User: The target is a bacterial YgjP-like metallopeptidase domain-containing protein: MSNKEFKDRVLSWAKIINVNPKEIQIRKMKRKWASCSSNGRLSFNEELLCQSLEFIDYVIVHELLHLRYPTHNKMFKLMLDIYLKEAEKIK

The starting nanobody, numbered sequentially along its chain: DVQLVESGGGVVQPGGSLRLSCVASGYTVSNGPMGWYRQAPGKEREKVAHIFTPTYTSYADSAKGRFTISRDESKNTVYLQMNSLRPEDTAAYYCRAYDSYTREDYWGQGTLVTVSS

The predicted pose of the binder on its target:
Amino acid sequence: MSNKEFKDRVLSWAKIINVNPKEIQIRKMKRKWASCSSNGRLSFNEELLCQSLEFIDYVIVHELLHLRYPTHNKMFKLMLDIYLKEAEKIK
Amino acid sequence: DVQLVESGGGVVQPGGSLRLSCVASGYTVSNGPMGWYRQAPGKEREKVAHIFTPTYTSYADSAKGRFTISRDESKNTVYLQMNSLRPEDTAAYYCRAYDSYTREDYWGQGTLVTVSS
């Protein structure tokens, strides 16, 4: 997956979830697949682009949901499951 | 400290079945995606099965209809049920955990599966 394709996919998910990330970065990361700053910057490991689409979508949706639900509470987990089941429709 | 320990590998005839287990310590198996990967000699590691939520799983085309990934939270264990095994399934099988809190991967040491007559 190219950088452009990945960023477009993040924005597509952001629209579905109805959140607005302040910035989307793809960069080298040593141990983590992603991070979310307190000001709404999402960073993704460049090696994530080589993972399976299902794993890519999990990481994207997980980080975007934190823009609305700061903790892994019951609502976060419920919405994560709902959106990931919709991933088949976005292919 | 996160540790994933695979077991259940062995030698089996074509058409046979095996169940692999991945027991986690220092990590709760429901805190993020869990997966099974395999690597045959001279080949790259490839996805076999992944469980992302209780209702969302994915399988490699080579595993569909034959392999089933499952999670048992009470035993903190992830399983791979492998049916209708073929010689091309011969590989080291590795458990993968993605910790959604730390955003880091953890891997087990692997368990060897050999399918031969």

All structures and binding outcomes here are computed predictions, not measurements.

The first round is T28S/D105S. The binder's Thr28, in CDR1, has no steady contact, while Asp105, in CDR3, hydrogen-bonds and packs with the target's Trp33. Would this tighten or loosen the grip?

Reply: Tighten it, the predictions say, making this the best design so far. Ser28 stays free and Ser105 keeps both interactions, so the contacts don't explain the gain.

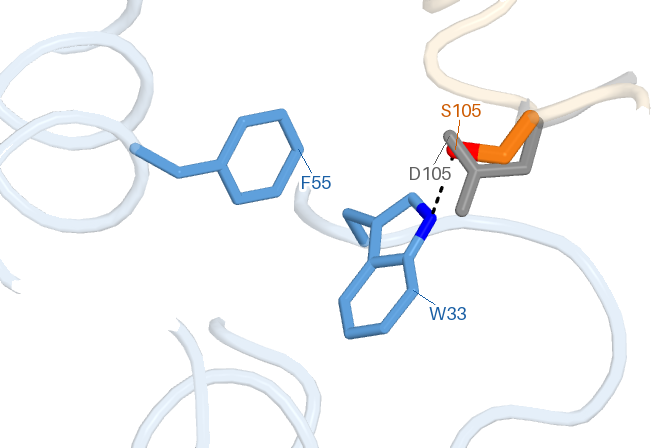
D105S beside the target's Trp33 and Phe55, with the old side chain gray, the new one orange and target residues blue. Here and below, any dashes link polar atoms that lie close in one sampled model; some don't hold up in repeat predictions, and the text doesn't count them.

User: Building on that, predict the effect of T55D/Y101D on complex formation. Thr55, in CDR2, hydrogen-bonds to the target's Asp81 and Lys85; Tyr101, in CDR3, rests against its His72.

Reply: It is predicted to be strongly disfavoured. Asp55 forms a salt bridge with Lys85 but sits near Asp81, which probably repels it. Asp101 trades ring packing for a hydrogen bond to His72.

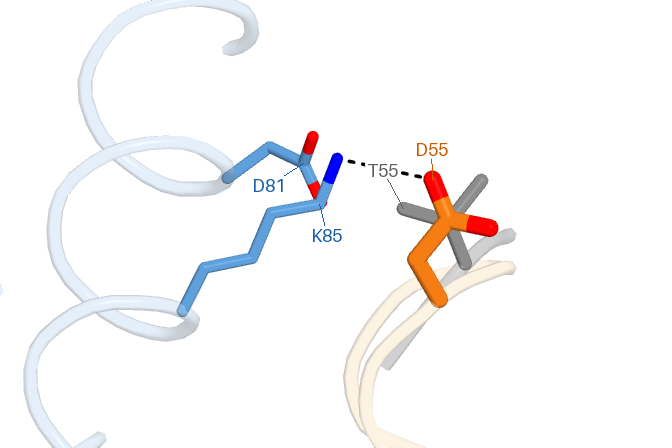
T55D with the target's Asp81 and Lys85.

User: Consider S100T/S105G, both in CDR3. Ser100 touches the target's His62 and makes a backbone hydrogen bond to it; Ser105 bonds to its Trp33. Does this raise, lower or preserve binding?

Reply: Lowers it, as modelled. Thr100 lies against the target's Tyr58 and His62 without the backbone bond, and Gly105, lacking a hydroxyl, only grazes Arg31 and Trp33. Either lost bond could matter.

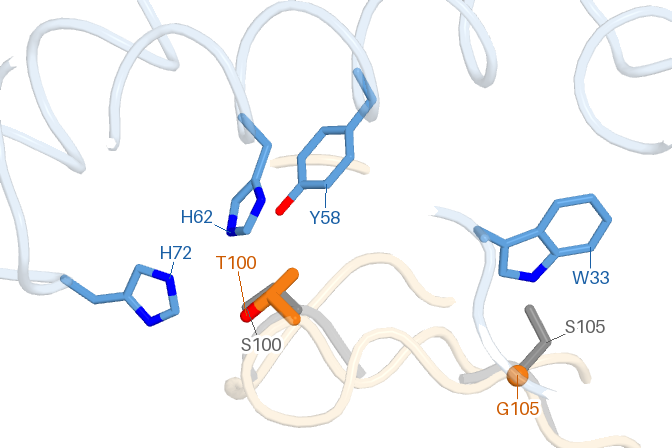
S100T/S105G with the target's Trp33, Tyr58, His62 and His72.

User: How would binding shift with Y56F/E104N? Tyr56, in CDR2, leans on the target's Leu84; Glu104, in CDR3, lies along its Arg31 and Lys32, forming a salt bridge with Arg31.

Reply: It is expected to weaken greatly. Phe56 touches the target's Glu54, Leu84 and Glu88, but Asn104 loses contact, perhaps being too short and polar to lie along those side chains. The binder repositions, breaking the salt bridge from its framework Lys47 to Glu54.

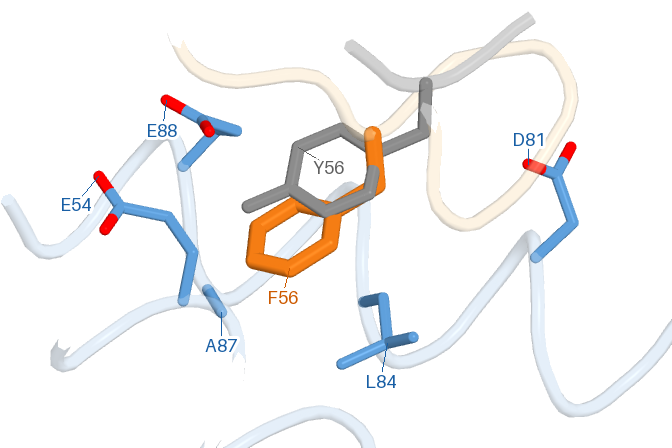
Y56F with the target's Glu54, Asp81, Leu84, Ala87 and Glu88.

User: Would G32M/Y101S tighten or loosen the grip? Gly32, in CDR1, just brushes the target's Tyr58, and Tyr101 rests on its His72.

Reply: Loosen it considerably, by prediction. Met32 finds no lasting partner. Ser101 hydrogen-bonds to His72, which may be a poor substitute for an aromatic ring, and the binder's Ser100 loses its backbone bond.

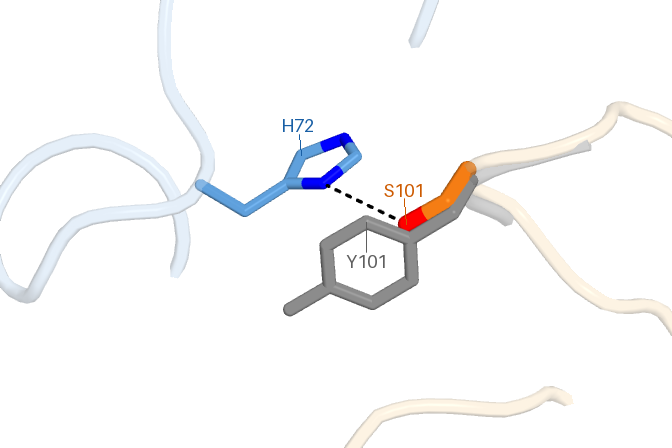
Y101S with the target's His72.

User: Predict the outcome of T55R/S100R. Thr55 bridges the target's Asp81 and Lys85, and Ser100 sits against its His62.

Reply: Complex formation is predicted to be heavily disfavoured. Arg55 gains a salt bridge to Asp81 and Arg100 touches His62 and His72, but the binder moves and its Lys47 and Arg96 lose contacts. These long side chains may not fit where small ones did.

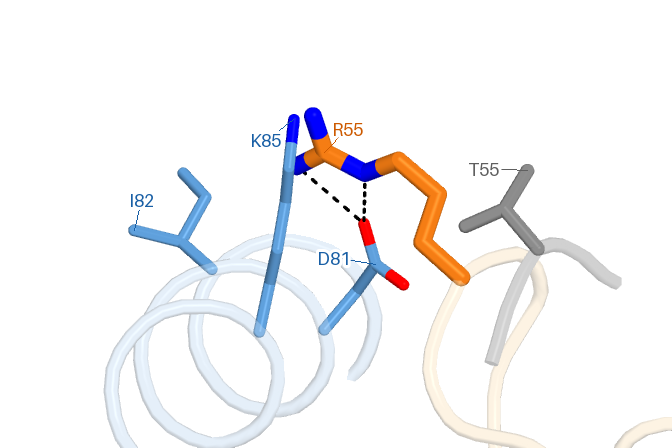
T55R with the target's Asp81, Ile82 and Lys85.

User: Consider F52W/E104I. Phe52, in CDR2, sits on the target's helix at Glu54, Phe55 and Tyr58, and Glu104 meets its Arg31 and Lys32. Is binding raised, lowered or preserved?

Reply: Raised, in the predictions, so this becomes the best design so far. Trp52 meets the same three residues, plausibly covering them better with its larger ring. Ile104 still lies along Arg31 and Lys32, suggesting that packing there can serve without a salt bridge. The binder's Ser58 also gains a hydrogen bond to Glu54. Neither change can take sole credit.

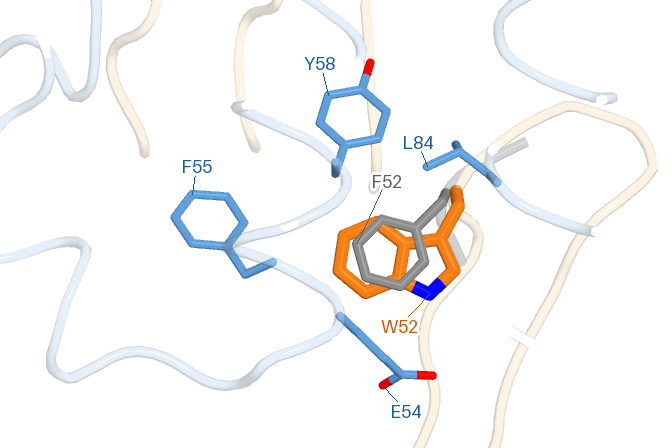
F52W with the target's Glu54, Phe55, Tyr58 and Leu84.

User: How would binding shift if that design took on S100N/I104Q? Ser100 bonds to the target's His62, and Ile104 lies along its Arg31 and Lys32.

Reply: The computed binding weakens sharply. Asn100 leaves His62 to hydrogen-bond with the target's Tyr58, Gln104 disengages, and the binder settles differently. Both neutral amides tried at 104 lose contact, so they seem ill suited there.

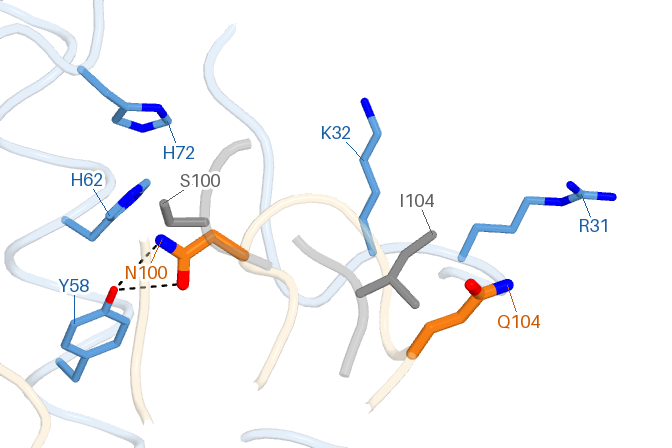
S100N/I104Q with the target's Arg31, Lys32, Tyr58, His62 and His72.

User: Would R96L/R103Y, both in CDR3, tighten or loosen the grip? Arg96 touches the target's Phe55. Arg103 pairs backbones with its Trp33, touches Ala34 and forms a salt bridge with Glu63.

Reply: The modelled grip is much looser. Leu96 no longer reaches Phe55. Tyr103 keeps the backbone pairing and touches more residues, but offers Glu63 only a hydrogen bond, so the missing charge may be costly.

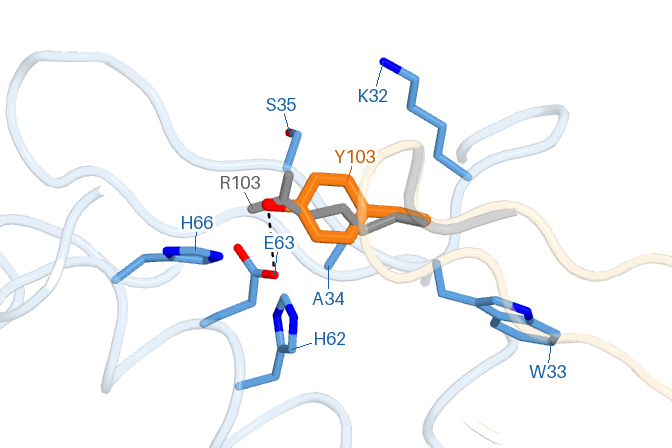
R103Y with the target's Lys32, Trp33, Ala34, Ser35, His62, Glu63 and His66.

User: Predict what T55I/R96H does to complex formation. Thr55 bonds to the target's Asp81 and Lys85, and Arg96 touches its Phe55.

Reply: It is predicted to be disfavoured. Ile55 touches Asp81 but has no hydroxyl for either bond, and His96 loses Phe55. Threonine probably suits this spot because a small hydroxyl can serve both charges.

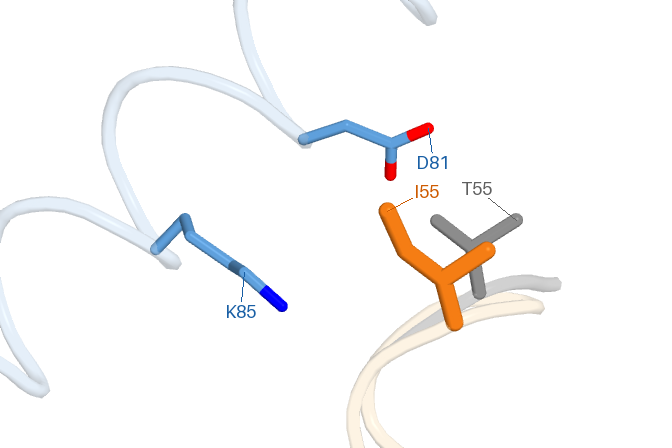
T55I with the target's Asp81 and Lys85.

User: Consider W52S/Y98R. Trp52 covers the target's Glu54, Phe55 and Tyr58, while Tyr98, in CDR3, nestles among its Trp33, Phe55 and Tyr58. Does binding rise, fall or hold?

Reply: Predicted binding falls steeply. No reliable arrangement emerges, so new contacts cannot be described. Removing both rings probably leaves the target's aromatic patch without a matching surface.

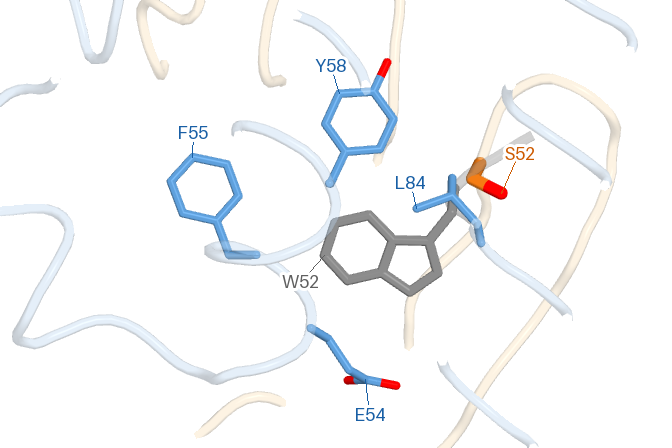
W52S, overlaid on the earlier design's pose, with the target's Glu54, Phe55, Tyr58 and Leu84.

User: How would binding shift with Y101N/R103H? Tyr101 rests on the target's His72, and Arg103 pairs with its Glu63 and Trp33.

Reply: It would likely weaken a great deal, going by the predictions. Asn101 hydrogen-bonds to His72, and His103 to Glu63 and the Trp33 backbone. These bonds apparently cannot make up for the lost ring packing and salt bridge.

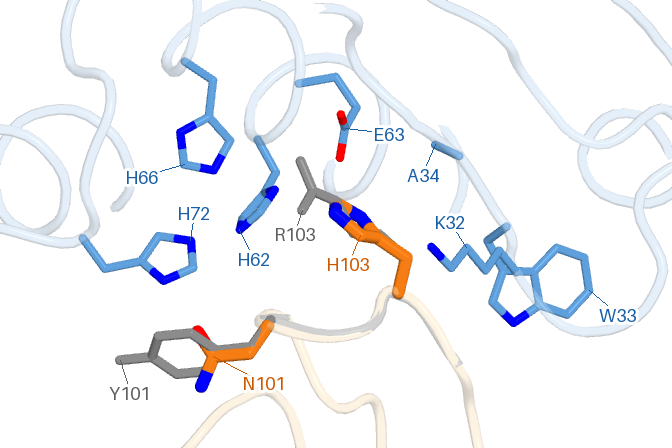
Y101N/R103H with the target's Lys32, Trp33, Ala34, His62, Glu63, His66 and His72.

User: Would Y98P/Y106H tighten or loosen the grip? Tyr98 sits in the target's aromatic patch; Tyr106, also in CDR3, only skims its Arg31.

Reply: Loosen it markedly, as computed. Neither new residue holds a contact, and the binder shifts, losing its Lys47 salt bridge. Proline removes a well-placed aromatic ring and may also distort the loop.

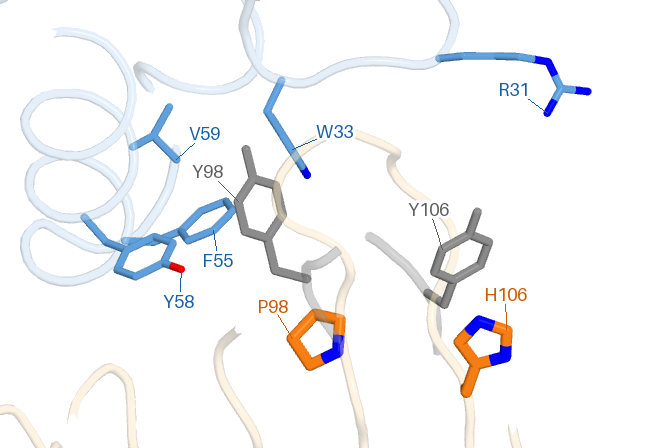
Y98P/Y106H with the target's Arg31, Trp33, Phe55, Tyr58 and Val59.

User: Predict the outcome of Y56I/R96Y. Tyr56 now lies against the target's Leu84, Lys85 and Glu88, and Arg96 against its Phe55.

Reply: Complex formation is predicted to be about unaffected, and the best design so far stays. Ile56 packs against Asp81, Leu84 and Lys85, while Tyr96 only grazes Trp33 and Phe55. Neither original side chain seems essential, though the changes could offset each other.

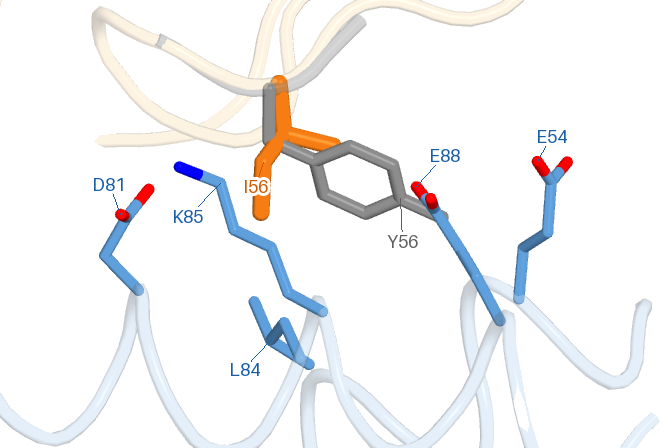
Y56I with the target's Glu54, Asp81, Leu84, Lys85 and Glu88.

User: Consider Y56H/Y98I. Tyr56 touches the target's Leu84, Lys85 and Glu88, and Tyr98 its Trp33, Phe55 and Tyr58. Does this raise, lower or preserve binding?

Reply: Lowers it, in the model. His56 keeps all three partners, but Ile98 reaches only Phe55. A hydrophobic side chain may not be enough at 98 without a ring's breadth.

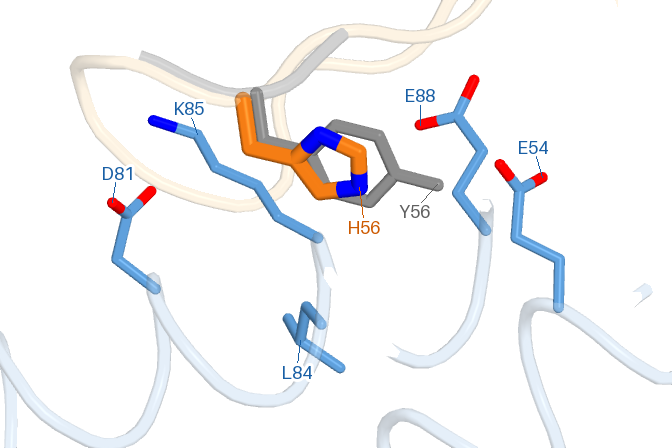
Y56H with the target's Glu54, Asp81, Leu84, Lys85 and Glu88.

User: How would binding shift with Y98K/S105Q? Both Tyr98 and Ser105 meet the target's Trp33, the first by packing and the second by a hydrogen bond.

Reply: It is expected to weaken substantially. Lys98 touches Trp33 and Phe55 but misses Tyr58, Gln105 loses contact, and the binder reorients. A flexible, charged chain probably fills the aromatic patch poorly.

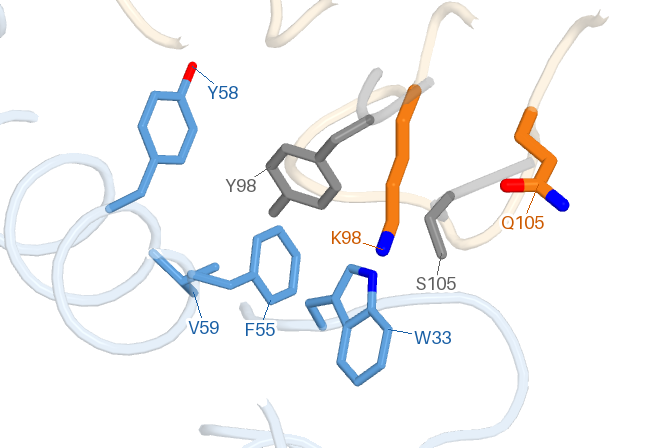
Y98K/S105Q with the target's Trp33, Phe55, Tyr58 and Val59.

User: Would W52L/T53G tighten or loosen the grip? Trp52 spans the target's Glu54, Phe55 and Tyr58, and neighbouring Thr53 hydrogen-bonds and packs with its Asp81.

Reply: The predicted grip is far looser. Leu52 misses Phe55, and Gly53 hardly reaches Asp81. The binder's Lys47 and His50 add contacts with Glu54, seemingly too little to replace the ring and hydroxyl.

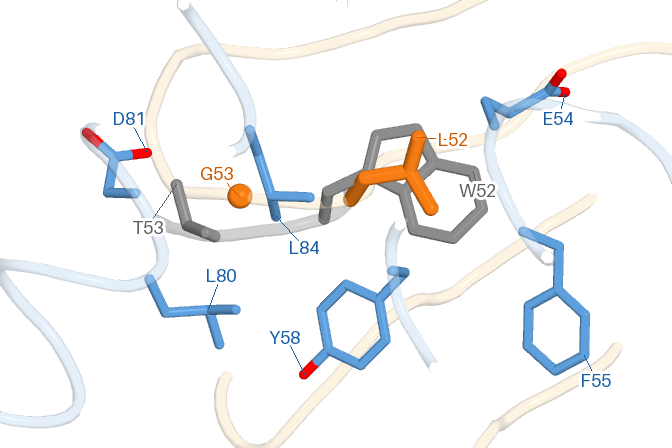
W52L/T53G with the target's Glu54, Phe55, Tyr58, Leu80, Asp81 and Leu84.

User: Predict the outcome of S100H/R103H. Ser100 bonds to the target's His62, and Arg103 forms the salt bridge with its Glu63.

Reply: Complex formation is predicted to be strongly disfavoured. His100 keeps the His62 bond and adds contacts with the target's Tyr58 and His72, while His103 hydrogen-bonds to Glu63, Trp33 and Ala34. Despite the extra contacts, the salt bridge is gone, which may again be the cost.

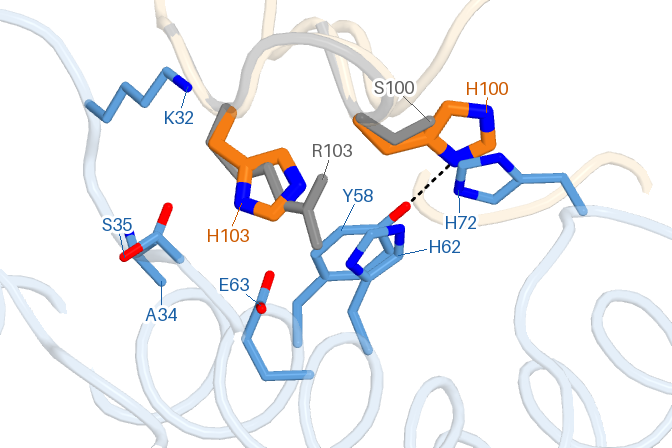
S100H/R103H with the target's Lys32, Ala34, Ser35, Tyr58, His62, Glu63 and His72.

User: Which design comes out best, and what does this target want?

Reply: The best carries T28S/F52W/E104I/D105S and is predicted to bind far better than the start, with a confidently modelled interface: DVQLVESGGGVVQPGGSLRLSCVASGYSVSNGPMGWYRQAPGKEREKVAHIWTPTYTSYADSAKGRFTISRDESKNTVYLQMNSLRPEDTAAYYCRAYDSYTRISYWGQGTLVTVSS

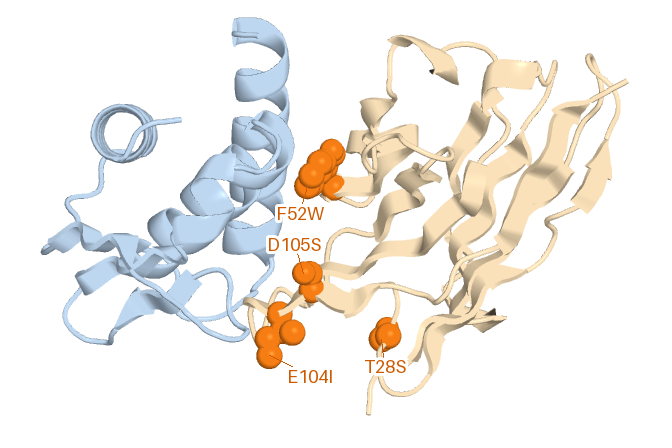
The final complex, with the target pale blue, the binder pale orange and side chains that differ from the start as orange spheres.

Since changes came in pairs, each position's role is inferred. The predictions favour broad aromatic rings on the binder: Trp52 and Tyr98 against the target's patch of Trp33, Phe55 and Tyr58, and Tyr101 against its His72. They favour two salt bridges, from the binder's Arg103 to Glu63 and its Lys47 to Glu54.

Small hydroxyl side chains suit the polar spots: the binder's Thr53 and Thr55 by Asp81, Ser100 by His62 and Ser105 by Trp33. Isoleucine at 104 fits along the target's Arg31 and Lys32, while the binder's 56 and 96 appear to allow some variation.

The predictions argue against replacing those rings with smaller or charged residues, putting a charge at 55, enlarging 100, placing a neutral amide at 104, or giving up the arginine at 103, even for extra contacts.